# Nanobody substitutions against a Flavobacteriaceae four helix bundle protein

Target, a four helix bundle protein from Flavobacteriaceae: MRDFRKLDIWKNGIELVKQIYQLSNKLPSEEKFGLRSQITRAAVSVPSNIAEGCSRNSEVEFKRFLEIAIGSLFEVETQLIIVQELKFIEE

Starting nanobody, numbered sequentially along the chain: QLQLVESGGGLVQAGGSMRLSCAASRNTQFDFMGWHRQAPGKQRELVAEIIFGSTEYADSVKGRFTISRDNTKNTVYLQMNSLKVEDTAVYYCAAFEIHSARTYWGQGTQVTVSS

Co-folded model of the target and the binder:
């Protein structure tokens, strides 16, 4: 088992969560249960899956959780593109 | 690999103004772009951050500093007004790339505010 607190990808995942929560508070209130809920869930999944992978006793399982975390990173980036395309935060 | 190059630092008298620029090697529209600073003997601290039109500032610079960007030039700016001796630090441009969860740093530019 790994100490997830020592992994740079976990630390950077925590920072992403902070940044996404700050941004999400600026989304329209109509999106509280829509895009705001979706993007915060995706952001939290990043460090959560890294930490869960660290608890597994096989390298195959660890890699699978890292792949899930990477998928969540791409989800967050896509949702930010949606924020931009729908002009939910003014430029 | 994303590269960031700061410019615009130097010496300025207290009460004066200065603008820092950070040129990026690619479009950073979907990155969290920001400025950090590190004074001698102190920890590096966030000064300002921008993504799209969303900005955040450290309390110590609110009302005096403005972060902005020009996506056509892939450049982020920090306009610093009403400068204080306490603002003396090395200022670093940073970009947080979401899909890789990586932070890229510039080499820093010195800002010195004299009384």
């Amino acid at each position: 088992m790994r100490d997830f607190r020592k992994l740079d990808i976990w630390k950077n995942g925590i920072e992403l969560v902070k940044q996404i929560y700050q941004l999400s508070n600026k989304l329209p209130s109509e999106e509280k249960f829509g895009l705001r809920s979706q993007i915060t869930r995706a952001a939290v999944s990043v460090p959560s899956n890294i930490a869960e992978g660290c608890s597994r006793n096989s390298e195959v399982e660890f890699k699978r959780f890292l792949e899930i975390a990477i998928g969540s990173l791409f989800e967050v980036e896509t949702q930010l593109i949606i924020v931009q395309e729908l002009k939910f935060i003014e430029e | 690999q994303l590269q960031l190059v700061e410019s615009g630092g130097g010496l300025v008298q207290a009460g004066g103004s200065m603008r820092l620029s950070c040129a990026a090697s690619r479009n950073t529209q979907f990155d969290f772009m920001g400025w950090h600073r590190q004074a001698p003997g102190k920890q590096r601290e966030l000064v300002a951050e921008i993504i799209f039109g969303s900005t955040e500032y450290a309390d110590s610079v609110k009302g005096r500093f403005t972060i902005s960007r020009d996506n056509t030039k892939n450049t982020v700016y920090l306009q610093m007004n009403s400068l204080k001796v306490e603002d003396t630090a090395v200022y670093y441009c940073a970009a947080f790339e979401i899909h890789s969860a990586r932070t890229y740093w510039g080499q820093g530019t010195q800002v010195t505010v004299s009384s």

All structures and binding effects described here are computed, not measured in the laboratory.

## CDR2 near target V83 and K26

The first mutant carries F52→L in the binder's CDR2, and its predicted binding is improved. F52 rests against target L80, V83 and Q84, while the leucine touches V83 and Q84. Binder I51 now reaches L80, and binder H99 gains a backbone hydrogen bond to target E77, although the backbone bond between binder G53 and target E90 is lost. A compact aliphatic side chain may fit this helix surface better than a ring. This mutant becomes the current lead.

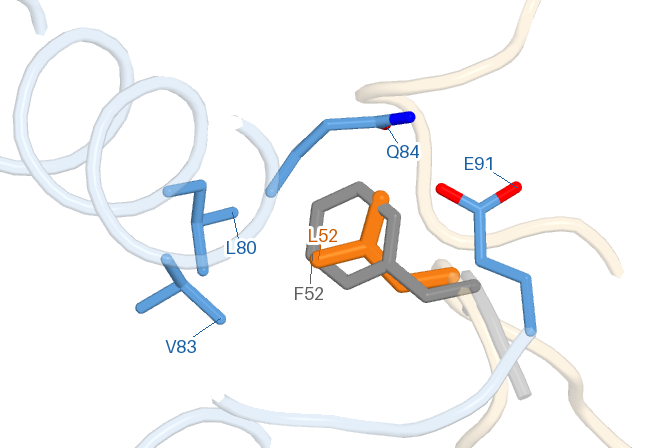
F52→L, with the old side chain in gray, the new one in orange, and target L80, V83, Q84 and E91 in blue. Here and below, any dashes link polar atoms that lie close in one sampled model; the description keeps to bonds found in a majority of the models.

The predicted outcome of S54→I, also in CDR2, is a large loss of binding. S54 lies against target K26 and hydrogen-bonds to it, whereas the mutant cannot be placed reliably on the target. Isoleucine removes the hydroxyl and adds bulk, and either could be responsible. The lead keeps S54.

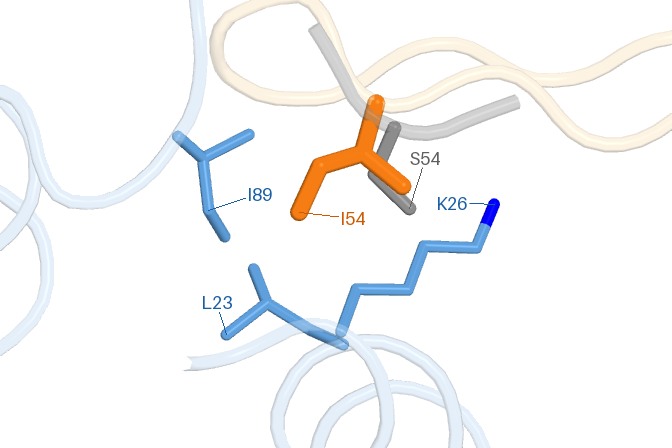
S54→I beside target L23, K26 and I89.

## CDR3 and CDR1 along target N12 to I20

Once F96→R is introduced in CDR3, the modelled interaction weakens sharply. The F96 ring sits against target N12 and L16, and with arginine there is no dependable model of the complex. A charged group is probably costly to bury against the nonpolar L16. The substitution is dropped.

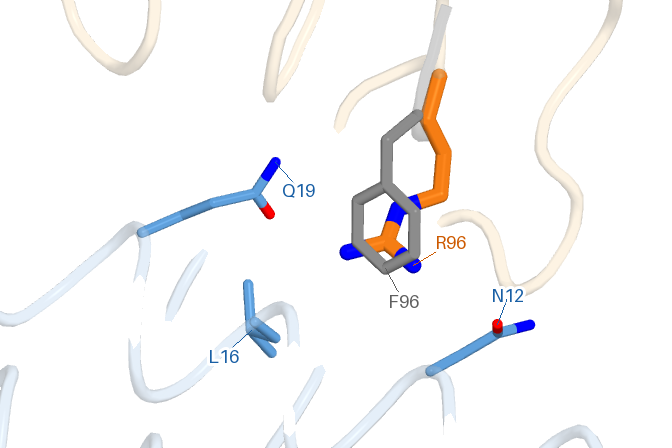
F96→R, overlaid on the earlier design's pose, with target N12, L16 and Q19.

When introduced into CDR1, F32→W is predicted to impair binding severely. F32 contacts target Q19 and I20, but the tryptophan mutant has no well-defined bound arrangement. Both side chains are aromatic, so the likely difficulty is fitting the larger ring system against the helix. F32 stays.

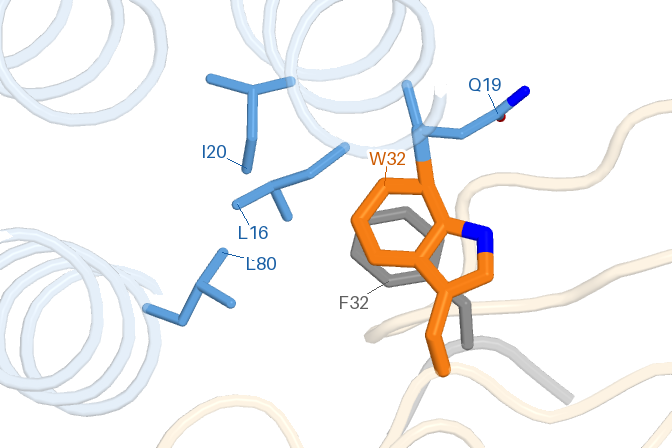
F32→W among target L16, Q19, I20 and L80.

Predicted affinity for the CDR3 mutant A101→L goes up substantially. A101 touches target L73 and makes a backbone hydrogen bond to target N12. Leucine keeps these interactions and also settles against target N12, G13 and L16. Glycine has no side chain, so G13 plausibly leaves a hollow in the helix surface that leucine can fill and alanine cannot.

Elsewhere, binder F96 gains contact with target Q19, while binder I51 and I98 lose target L80 and V76 respectively, and binder H99 loses its backbone bond to target E77. The current lead now carries F52→L/A101→L.

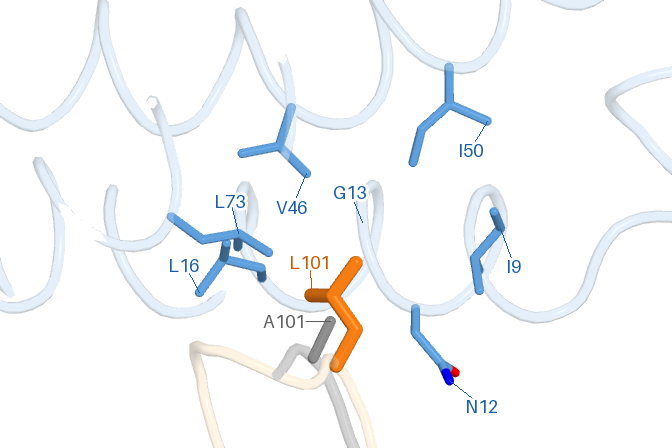
A101→L with target I9, N12, G13, L16, V46, I50 and L73.

## CDR2 across target L23, K26 and L80

In predicted binding, the S54→L mutant is badly impaired. The serine's hydrogen bond to target K26 is no longer available, and no trustworthy complex emerges. Leucine branches farther from the backbone than isoleucine yet also fares poorly, which suggests that the trouble lies in size or lost polarity more than in the branch point. The lead is unchanged.

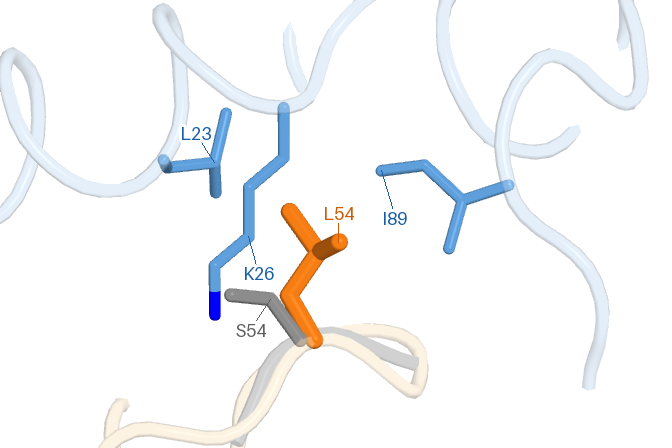
S54→L next to target L23, K26 and I89.

The computed outcome of I51→G is a steep loss of binding. In the current lead, I51 makes a hydrophobic contact with target L23, and the glycine mutant's position on the target is uncertain. Removing the side chain presumably gives up that contact and may also loosen CDR2, since glycine allows many more backbone conformations. I51 is retained.

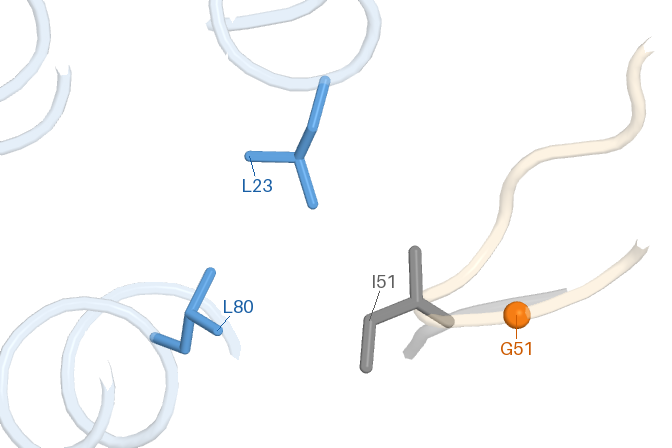
I51→G with target L23 and L80.

With T55→V in place, the modelled interaction persists essentially unaltered. Binder residue 55 hydrogen-bonds to target K26 through its backbone, which valine does just as threonine does. The two side chains have similar shapes, and the threonine hydroxyl appears dispensable. Binder I98 regains contact with target V76, to no evident benefit, and the lead keeps T55.

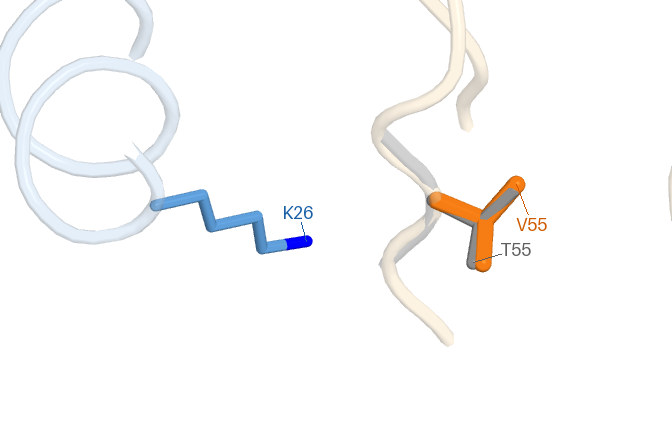
T55→V beside target K26.

Introducing L52→M impairs predicted binding. In the current lead, L52 lies against target L80, V83 and Q84, and methionine holds on to L80 and V83 but loses Q84. It is still hydrophobic, but its flexible, unbranched chain may match this surface less snugly and cost more to hold in place. L52 remains.

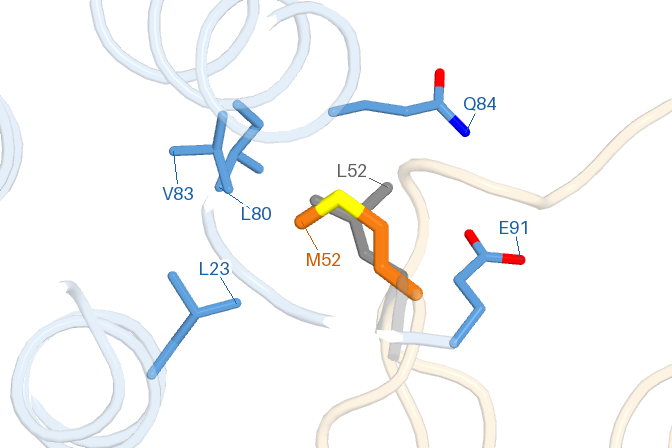
L52→M with target L23, L80, V83, Q84 and E91.

Predicted affinity for S54→I, this time made in the lead that contains L101, goes down sharply. The hydroxyl that bonds to target K26 is removed, and again no reliable binding mode is found. The added packing in CDR3 apparently cannot make up for a bulky nonpolar residue at this point in CDR2. Serine stays in the lead.

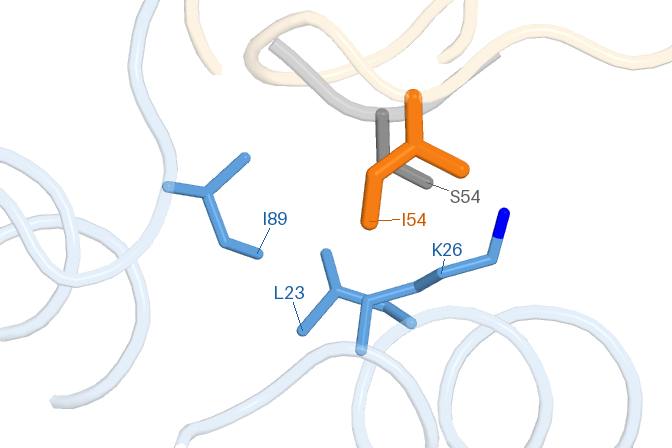
S54→I shown against target L23, K26 and I89.

## CDR1 and CDR3 around target L16

For the F32→G mutant, modelled binding is greatly impaired. Glycine has nothing to replace the ring that covers target Q19 and I20, and the mutant's placement is too uncertain for its contacts to be read. Together with the tryptophan result, this suggests a space that needs filling but has limited room. The lead retains F32.

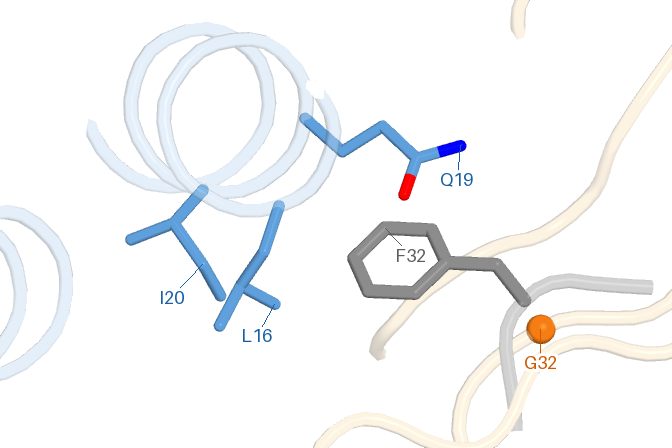
F32→G, overlaid on the earlier design's pose, with target L16, Q19 and I20.

The expected outcome of L101→Q is a major loss of binding. L101 nestles among target N12, G13, L16 and L73, while the glutamine mutant yields no convincing complex. Glutamine is roughly as large as leucine and could in principle make the same backbone hydrogen bond to N12. The likely problem is its polar amide, which is poorly suited to burial between the target's leucines. L101 is kept.

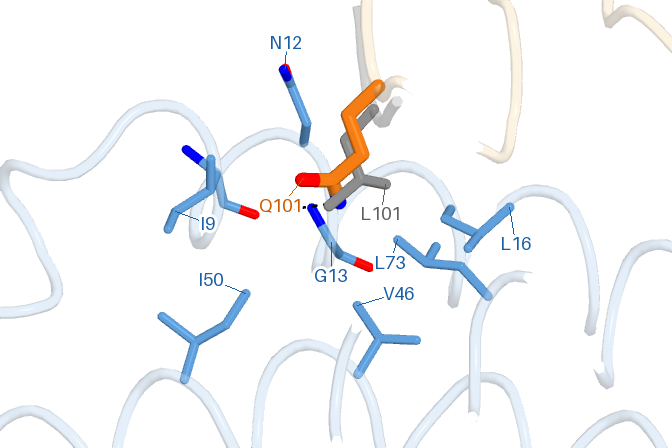
L101→Q among target I9, N12, G13, L16, V46, I50 and L73.

Once F96→L is introduced, the predicted interaction strengthens. F96 touches target N12, L16 and Q19, and leucine keeps N12 and L16 while exchanging Q19 for E15. Binder F32 gains contact with target L16 as binder I98 loses it, and binder S54 now reaches target L23. Binder E49 also ends up near the like-charged target E15, which is normally unfavorable.

Unlike arginine, leucine keeps this position nonpolar, and its smaller size may let neighboring side chains settle more closely. The current lead becomes F52→L/F96→L/A101→L.

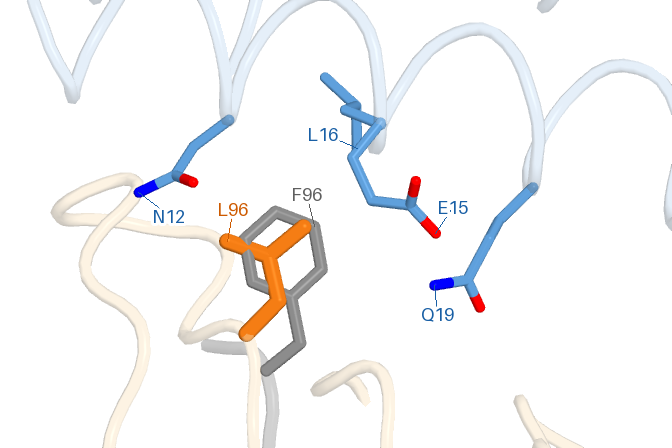
F96→L with target N12, E15, L16 and Q19.

## CDR2 and CDR1 at the target's helices and terminal loop

When introduced into this lead, the reversion L52→F is predicted to impair binding. L52 here contacts target L80 and V83, and phenylalanine adds target L23 and Q84. However, binder S54 loses L23 and binder L96 loses target N12. The ring may gain its own contacts at the expense of the fit elsewhere, so touching more of the target is not necessarily better. Leucine, preferred to phenylalanine in both backgrounds, stays.

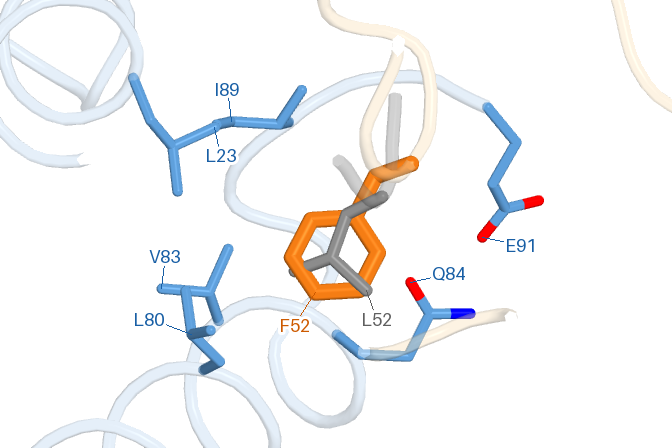
L52→F with target L23, L80, V83, Q84, I89 and E91.

Predicted affinity for the F32→L mutant goes down. F32 now spans target L16, Q19 and I20, whereas leucine reaches only Q19. Target K26 loses its backbone hydrogen bond with binder T55 and its salt bridge with binder E56, and binder L96 parts from target E15. A new contact between binder L52 and target L23 and a hydrogen bond from binder T103 to target N12 do not appear to compensate. Leucine seems to fill the ring's space only partly, consistent with a milder penalty than glycine's. F32 is kept.

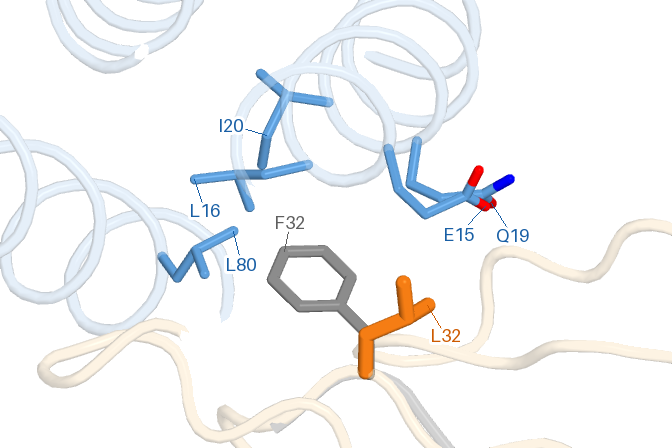
F32→L among target E15, L16, Q19, I20 and L80.

In computed binding, the G53→A mutant is about unchanged. Binder G53 only grazes the target loop residues I89, E90 and E91, and alanine makes contact with E91. There seems to be room for a methyl group, but little to gain from setting it against a charged loop residue. The substitution is not carried forward.

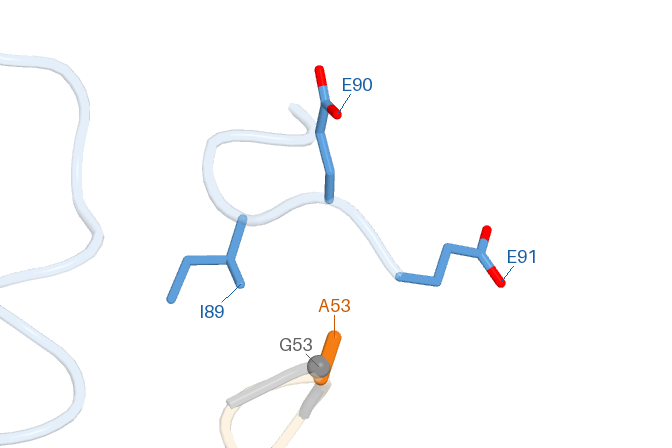
G53→A beside target I89, E90 and E91.

## The interface as a whole

The best design overall is F52→L/F96→L/A101→L. It is predicted to bind far better than the starting nanobody, and its interface is modelled with confidence.

Its sequence: QLQLVESGGGLVQAGGSMRLSCAASRNTQFDFMGWHRQAPGKQRELVAEIILGSTEYADSVKGRFTISRDNTKNTVYLQMNSLKVEDTAVYYCAALEIHSLRTYWGQGTQVTVSS

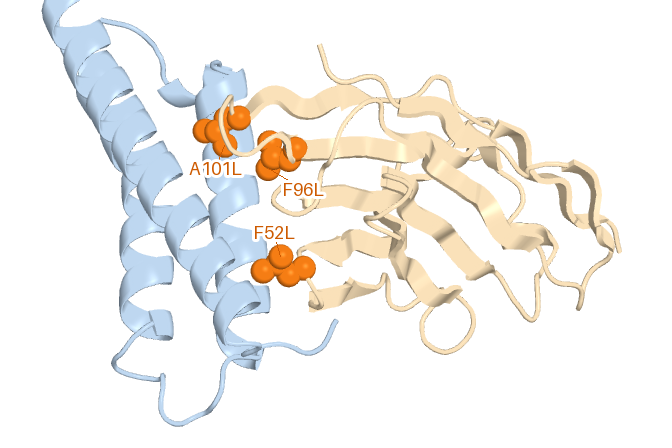
The whole final complex, with the target in pale blue, the binder in pale orange, and the side chains that differ from the start as orange spheres.

The predictions favor nonpolar side chains of well-matched size along the target's helices. The largest gain comes from leucine at binder position 101, against target N12, G13, L16 and L73. Leucine is also preferred to phenylalanine at binder position 96, beside target L16, and to both phenylalanine and methionine at binder position 52, against target L80 and V83. Binder position 32 instead favors phenylalanine, spanning target L16, Q19 and I20, and binder I51 is worth keeping against target L23.

Around target K26, the favored design is polar, with a hydrogen bond from binder S54, a backbone bond from T55 and a salt bridge from E56. Binder F30, I98 and H99 contact the target helix running from F74 to Q84, and binder E49 hydrogen-bonds to target Q19. These binder residues, like E56, are never substituted, so their preferences are untested. Valine at binder position 55 and alanine at 53 are tolerated without clear benefit.

In the binder, the predictions argue most strongly against bulky hydrophobic residues at 54, glycine at 32 or 51, tryptophan at 32, arginine at 96 and glutamine at 101. They favor a small polar residue facing target K26, and hydrophobic side chains that fill the nonpolar patches without crowding them.